# A minibinder interface with a glyoxalase-like protein

The target was a glyoxalase-like domain-containing protein from Propionibacteriales.

Target sequence: MSDVPAATPRGPYDWQLQVDARDAHTLADFWIQALGYELEDNTAFIEGLLQHGAAPEELTFRRPDGILSWKGFEAIRGAGRRILFHTVPEEKTVKNRWHVDINVGEARMHAEAERLVALGATQVREIAEPGGHWIAMLDPEGNEFDIQ

Starting minibinder: KTKQEARVAAFKIVFEMSYDISEEELRRELKKKGFSDEEIQAAVDFLKLLKKKGIMPGLDLDLDN

A model of the two together, with the target as the first chain:
């Protein structure tokens, strides 16, 4: 039993992932396909700001399907999560300390790895050991992730 | 100068600084660029709307209540 009085409970807090990218729009499209997520549609919000003269059109990006986004930002949603992609001028130069694992199951992992390579990912190596079986991958910008 | 020009300038300043700028610093930078207080306020208001919508969640701006 703690000798310190219990603090007011905090959380559990929700969270989202933010990913820096050289091209947020292109990288978001890859992860939509990789995860089966949906694009967050900001068209009505952006159009409202444009109509009121409250936003500069030059900061907007119109996608081929007509959806509007802010230049250099894209958000995707699925499975109760949000991922925000943000274009930055810096190149990735070192291994990420964080990465995601995509849980597809052993029966699907090879087919999924092949599908993702066709979408622009790179397969680095496959690990098959008594304690685990996964495929190490890179996304189109070299961010590490595993299929398992 | 115009409100729209101030909004573009503010967006680019924040974008280039990877959100490592306070509202006070942003206002100072916009003043150095020759924007009026009215134009600066329009730019800050625009960025606050984006932050409220979760586009710039790390930006250090005081949101209006």
């Amino acid at each position: 039993m703690s000798d310190v009085p219990a603090a007011t409970p905090r959380g559990p807090y929700d969270w989202q992932l933010q990913v820096d990218a050289r091209d947020a729009h292109t990288l978001a499209d890859f992860w939509i396909q990789a995860l089966g997520y949906e694009l967050e549609d900001n068209t009505a919000f952006i159009e409202g700001l444009l109509q009121h003269g409250a936003a500069p059109e030059e900061l907007t990006f119109r996608r081929p399907d007509g959806i509007l986004s802010w230049k250099g930002f894209e958000a995707i949603r699925g499975a109760g999560r949000r991922i925000l992609f943000h274009t930055v001028p810096e190149e990735k130069t070192v291994k990420n300390r964080w990465h995601v694992d995509i849980n597809v199951g052993e029966a699907r992992m090879h087919a999924e790895a092949e599908r993702l390579v066709a979408l622009g990912a790179t397969q680095v190596r496959e690990i098959a050991e008594p304690g685990g079986h996964w495929i190490a991958m890179l996304d189109p910008e070299g961010n590490e992730f595993d299929i398992q | 100068k115009t409100k729209q020009e101030a909004r573009v300038a503010a967006f680019k300043i924040v974008f280039e600084m990877s959100y490592d700028i306070s509202e006070e610093e942003l206002r100072r930078e916009l003043k150095k660029k020759g924007f009026s207080d009215e134009e600066i306020q329009a730019a800050v208001d625009f960025l606050k709307l984006l932050k409220k919508k979760g586009i710039m969640p790390g930006l250090d701006l005081d949101l209006d209540n």

All structures and binding outcomes came from computational prediction, not from measurement.

## Binder helix 3 and the loop after it

F46D/L50F made predicted binding much weaker than in the starting design, which served as the parent. There, binder F46 lay against target A55, P56, L59 and W70, and binder L50 also touched W70. The variant could not be placed reliably, so its contacts were unknown. Burying a charged aspartate in this nonpolar patch was probably costly, although the larger F50 may also have caused crowding.

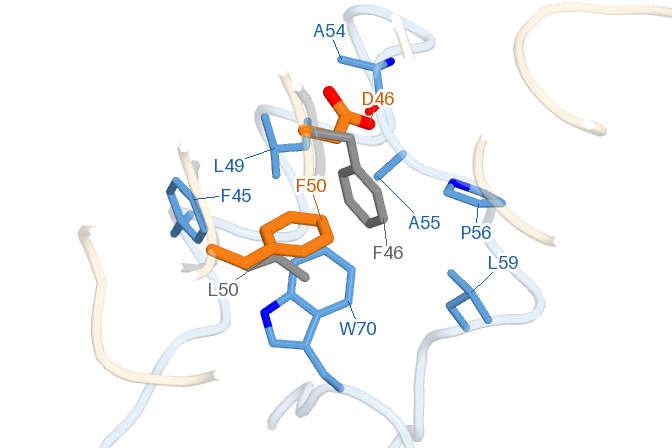
F46D/L50F laid onto the parent's pose, with old side chains in gray, new ones in orange and target residues, including P56, L59 and W70, in blue. Here and below, any dashes link polar atoms that lie close in one sampled model; the text goes by what most predictions agree on, which may be fewer bonds.

With L50A/I55V, computed binding went down. Binder A50 only grazed target F45 and W70, whereas leucine had rested against W70. In the binder's loop, V55 kept isoleucine's contact with target W70 but lost F73. Binder M56 and P57 picked up contacts, but these apparently did not compensate for the shorter hydrophobic side chains.

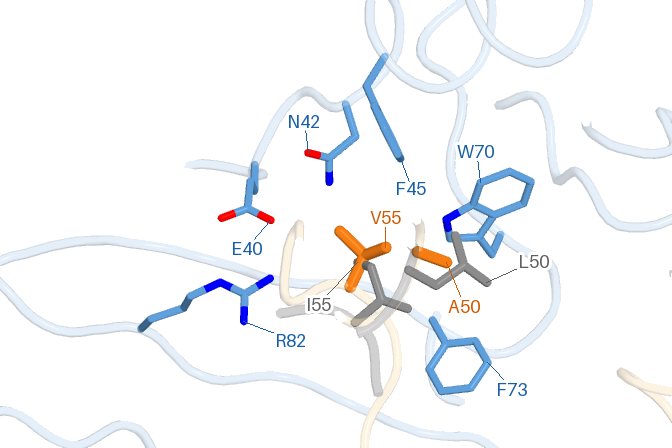
L50A/I55V beside target F45, W70 and F73.

F46M/G54Y was predicted to destabilize the complex greatly, and no dependable binding arrangement emerged. Methionine replaced the rigid ring of binder F46 with a flexible chain. Binder G54 had hydrogen-bonded through its backbone to target R82, and glycine permits backbone shapes that tyrosine adopts poorly. Either substitution could have been responsible.

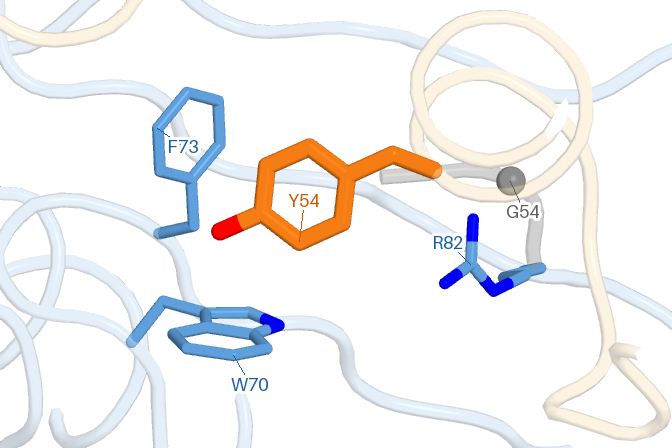
G54Y near target W70, F73 and R82.

## Binder helix 1

Predicted binding was also far weaker for R7W/F11Q, whose position on the target was uncertain. In the parent, binder R7 hydrogen-bonded to the backbone of target G53 and A54, while binder F11 covered target L59 and F73. Tryptophan lacks arginine's flexible reach and array of donors, and glutamine offers little nonpolar surface, so both sites plausibly suffered.

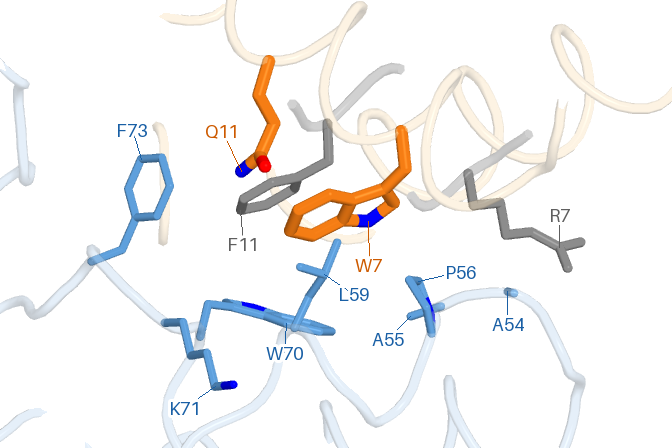
R7W/F11Q with target A54, P56, L59 and F73.

V8I/F11Y made predicted binding stronger, and this variant became the parent. Binder I8 kept valine's contacts with target P56 and E58 and, being one carbon larger, also reached L59. Binder Y11 preserved the ring contacts with target L59 and F73 while touching K71 and hydrogen-bonding to its backbone. Both substitutions extended an existing fit, which probably explained the gain, though their shares could not be separated.

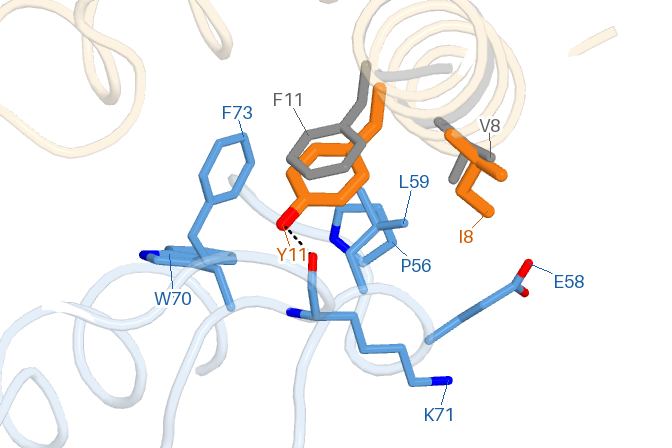
V8I/F11Y against target P56, L59, K71 and F73.

## The contact faces of both helices

Against this new parent, F46Y/L50V sent computed binding sharply down and yielded no trustworthy model of the complex. The hydroxyl added at binder position 46 may have lacked room or a polar partner among target A55, P56, L59 and W70. Valine, shorter and less suited to helices than leucine, may also have failed to reach target F45 and W70 as binder L50 had.

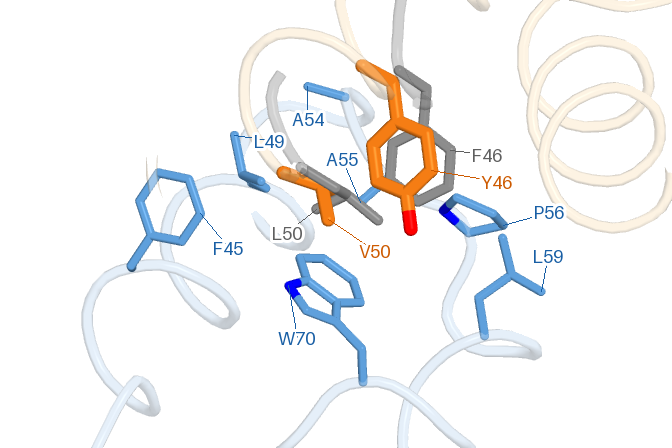
F46Y/L50V near target F45, P56, L59 and W70.

Y11G/K53D was predicted to destabilize the complex severely, and the binder sat differently on the target. Binder G11 lost tyrosine's interactions with target L59, K71 and F73 and merely brushed target F45 and L49. Binder K53 had leaned on target F45, but D53 found no lasting partner. Removing packing surface from both helices probably left too little to hold the earlier orientation.

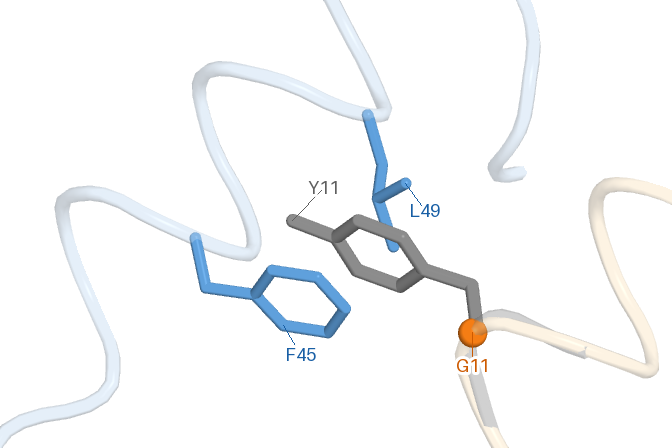
Y11G with target F45 and L49, the parent laid onto the variant's pose.

Q4G/L49A gave much weaker predicted binding. Binder Q4 had hydrogen-bonded to the backbone of target G53 and A55, whereas glycine only skimmed target P56. Binder L49 had nestled against the target's F45 and L49, and alanine retained just a faint contact with F45. The polar loss, the nonpolar loss or both could have accounted for the drop.

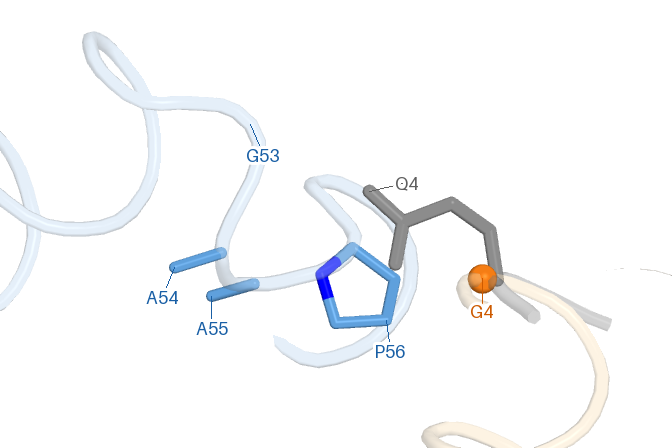
Q4G beside target G53, A54, A55 and P56.

Computed binding fell steeply with I8F/F46K, and the binder's placement was unresolved. Binder I8 and F46 had both contacted target P56 and L59. A bulky ring at position 8 may have overfilled this shared patch, while lysine at 46 would have brought a charge into nonpolar surroundings.

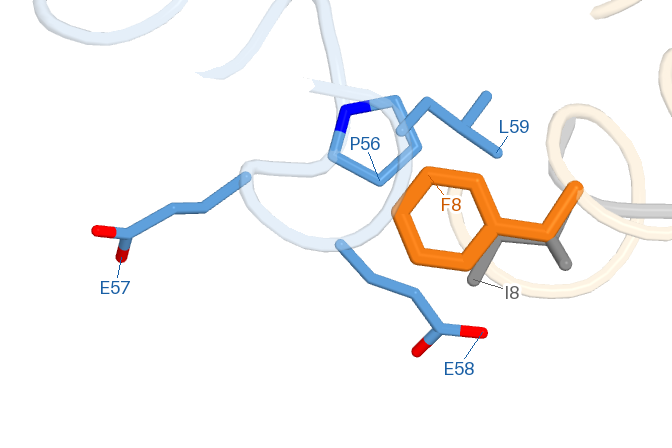
I8F laid onto the parent's pose, near target P56, E58 and L59.

For L49Y/K53V, predicted binding was much weaker. Binder Y49 still touched target L49 but no longer F45, and binder V53 lacked lysine's contact with that same ring. Binder L50 and I55 lost target F45 as well, suggesting that leaving it uncovered contributed. Lysine's long hydrocarbon stem can reach surfaces that valine cannot.

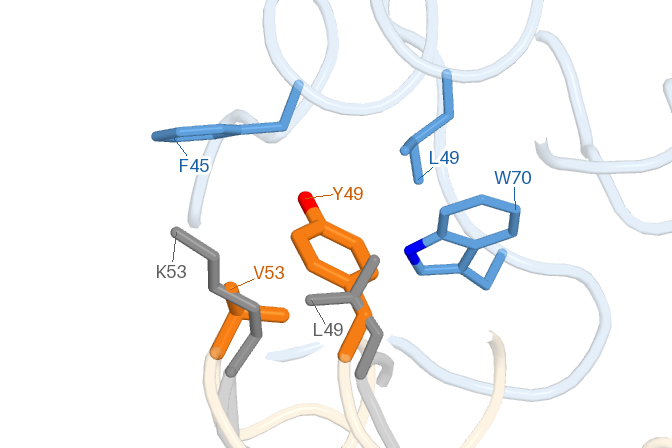
Binder substitutions L49Y/K53V with target F45, L49 and W70.

I8F/Y11F was predicted to be strongly destabilizing and left no reliable complex to inspect. Binder F11 lacked the hydroxyl that presumably bonded to the backbone of target K71, but the starting design had docked with that phenylalanine. Crowding by binder F8, where isoleucine had met target P56, E58 and L59, was therefore a reasonable suspicion, although I8F was never tested alone.

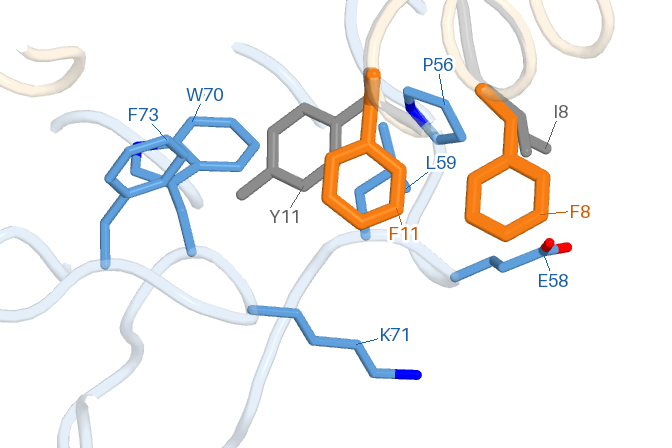
I8F/Y11F laid onto the parent's pose, with target P56, L59, K71 and F73.

## The binder's C-terminal loop

With I55Y/G58R, computed binding went up, and both substitutions were carried forward. Binder I55 had made nonpolar contacts with target F45, W70 and F73. Y55 kept F45 and W70, hydrogen-bonded to target N42 and used its backbone to bond to target H86. Binder R58 formed a salt bridge with target D20, where glycine had made no consistent contact. Elsewhere, binder F15 traded target G72 and F73 for V88 and P89, and binder S18 gained a hydrogen bond to target E90. The added polar pairings probably helped, but neither substitution could be credited alone.

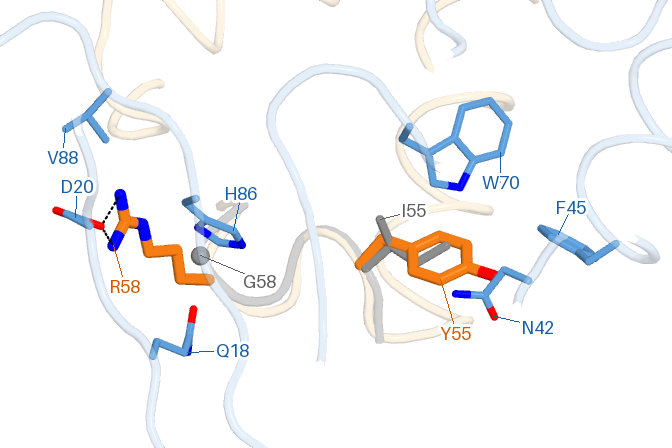
I55Y/G58R with target D20, N42, F45, W70 and H86.

M17N/P57T was predicted to stabilize the complex further, making this variant the parent. Binder P57 had rested on target L84, whereas threonine, with its small polar side chain, hydrogen-bonded to target Q18. Binder Y55 also adjusted, gaining a hydrogen bond to target E40 and contact with F73 while giving up F45 and the bond to H86. Neither residue at binder position 17 engaged the target steadily, so the contacts pointed toward the loop without excluding an indirect effect of M17N.

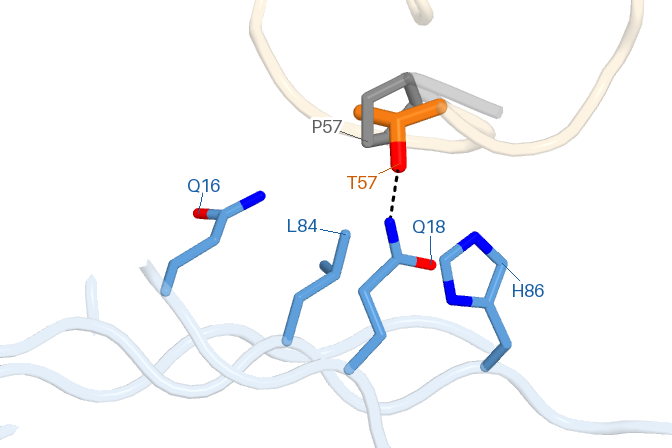
P57T near target Q18, L84 and H86.

## Helix 1 and its adjoining loop

R7Y/Y19E left predicted binding far weaker. Binder Y7 lay against target A55 and P56 without arginine's hydrogen bonds to the backbone of G53 and A54. Binder Y19 had contacted target F73, H86 and V88 and bonded to the backbone of T87, and glutamate maintained none of this. A charged side chain seemed a poor substitute for a ring on that surface.

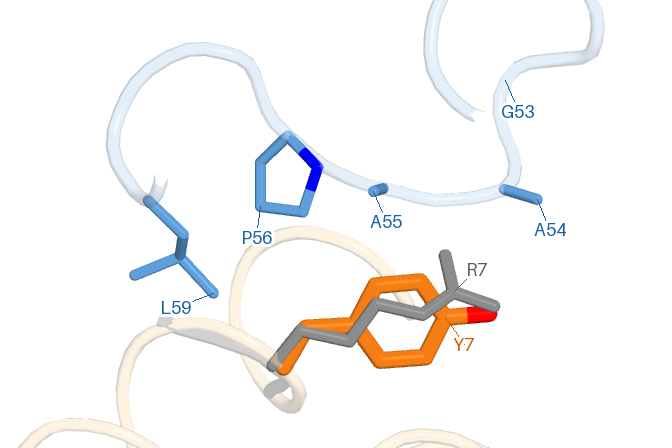
R7Y beside target G53, A54, A55 and P56.

Computed binding also went down with R7Y/T57V, though less severely. Binder Y7 again offered packing in place of hydrogen bonds. Binder V57, similar to threonine in shape but lacking its hydroxyl, touched target L84 instead of bonding to Q18. Because this variant and the previous one shared R7Y, the comparison suggested that Y19E cost more than T57V.

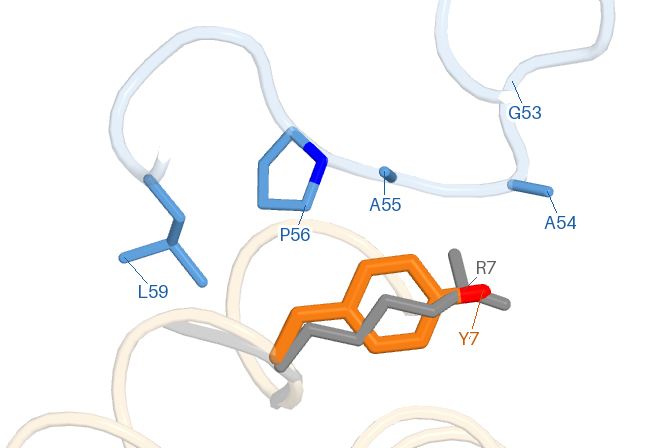
R7Y with target A54, A55, P56 and L59.

Y11L/K53M was predicted to destabilize the complex greatly. Binder M53 preserved lysine's contact with target F45, but binder L11 met target A55 instead of L59, K71 and F73. The whole binder shifted, and its Q4 and R7 lost hydrogen bonds to target A55 and G53, respectively. As with the glycine variant, the movement suggested that a ring at position 11 helped to position helix 1.

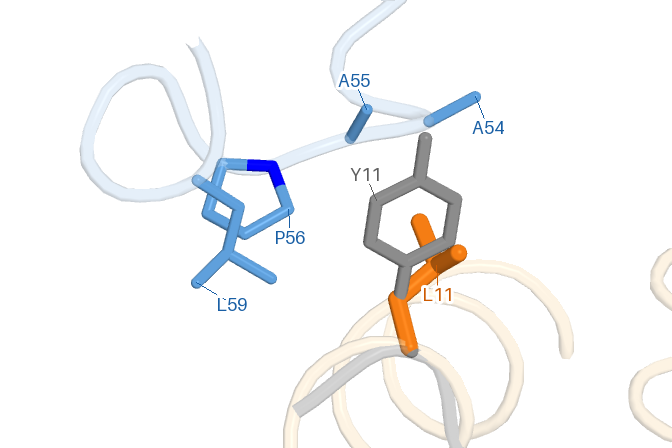
Y11L near target A55, P56 and L59, the parent laid onto the variant's pose.

I8Y/S18Y produced much weaker predicted binding. Binder Y8 retained target E58 and L59 but lost P56, and binder Y18 touched target P89 and E90 without serine's hydrogen bond to E90. Binder Y19 and Y55 also lost contact with target V88 and W70, respectively, so the larger rings may have disturbed the fit beyond their own sites.

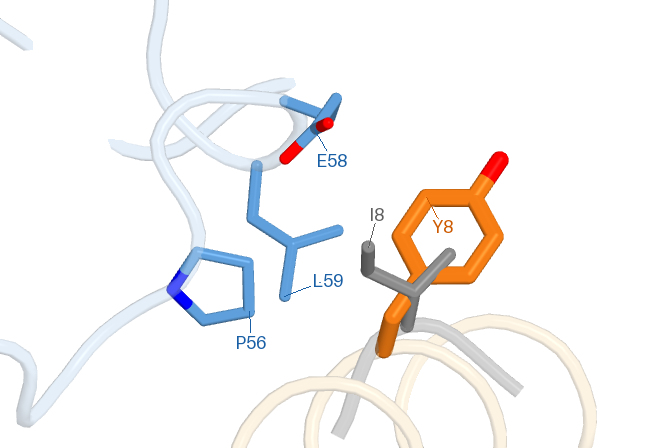
I8Y against target P56, E58 and L59.

## The interface as a whole

The best design was the M17N/P57T variant, which carried V8I/F11Y/M17N/I55Y/P57T/G58R in all. Its predicted binding was much stronger than that of the starting design, and its interface was modelled with confidence.

Final sequence: KTKQEARIAAYKIVFENSYDISEEELRRELKKKGFSDEEIQAAVDFLKLLKKKGYMTRLDLDLDN

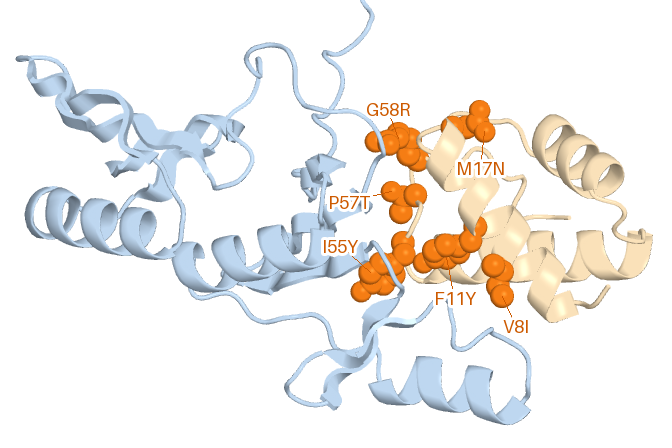
The final complex, with the target in pale blue, the binder in pale orange and side chains that differ from the start as orange spheres.

Because substitutions came in pairs, the preferences at single positions remained inferences. The predictions favored a hydrophobic center, with binder F46 against target A55, P56, L59 and W70, a medium-sized branched residue at position 8, and a tyrosine at 11 that both covered target F73 and bonded to the backbone of K71. Binder L49, L50 and K53 supplied the reach to cover target F45 and W70.

Around this center, the predictions favored matched polar groups: binder Q4 and R7 for the target backbone from G53 to A55, S18 for target E90, T57 for target Q18, and R58 for target D20. Tyrosines at binder positions 19 and 55 combined ring packing with hydrogen bonds, and binder G54 offered its backbone to target R82.

The predictions disfavored variants that replaced binder F46, put an aromatic ring at position 8, removed the ring at 11 or 19, shortened the contact residues of helix 3, or exchanged an established hydrogen bond for bulk.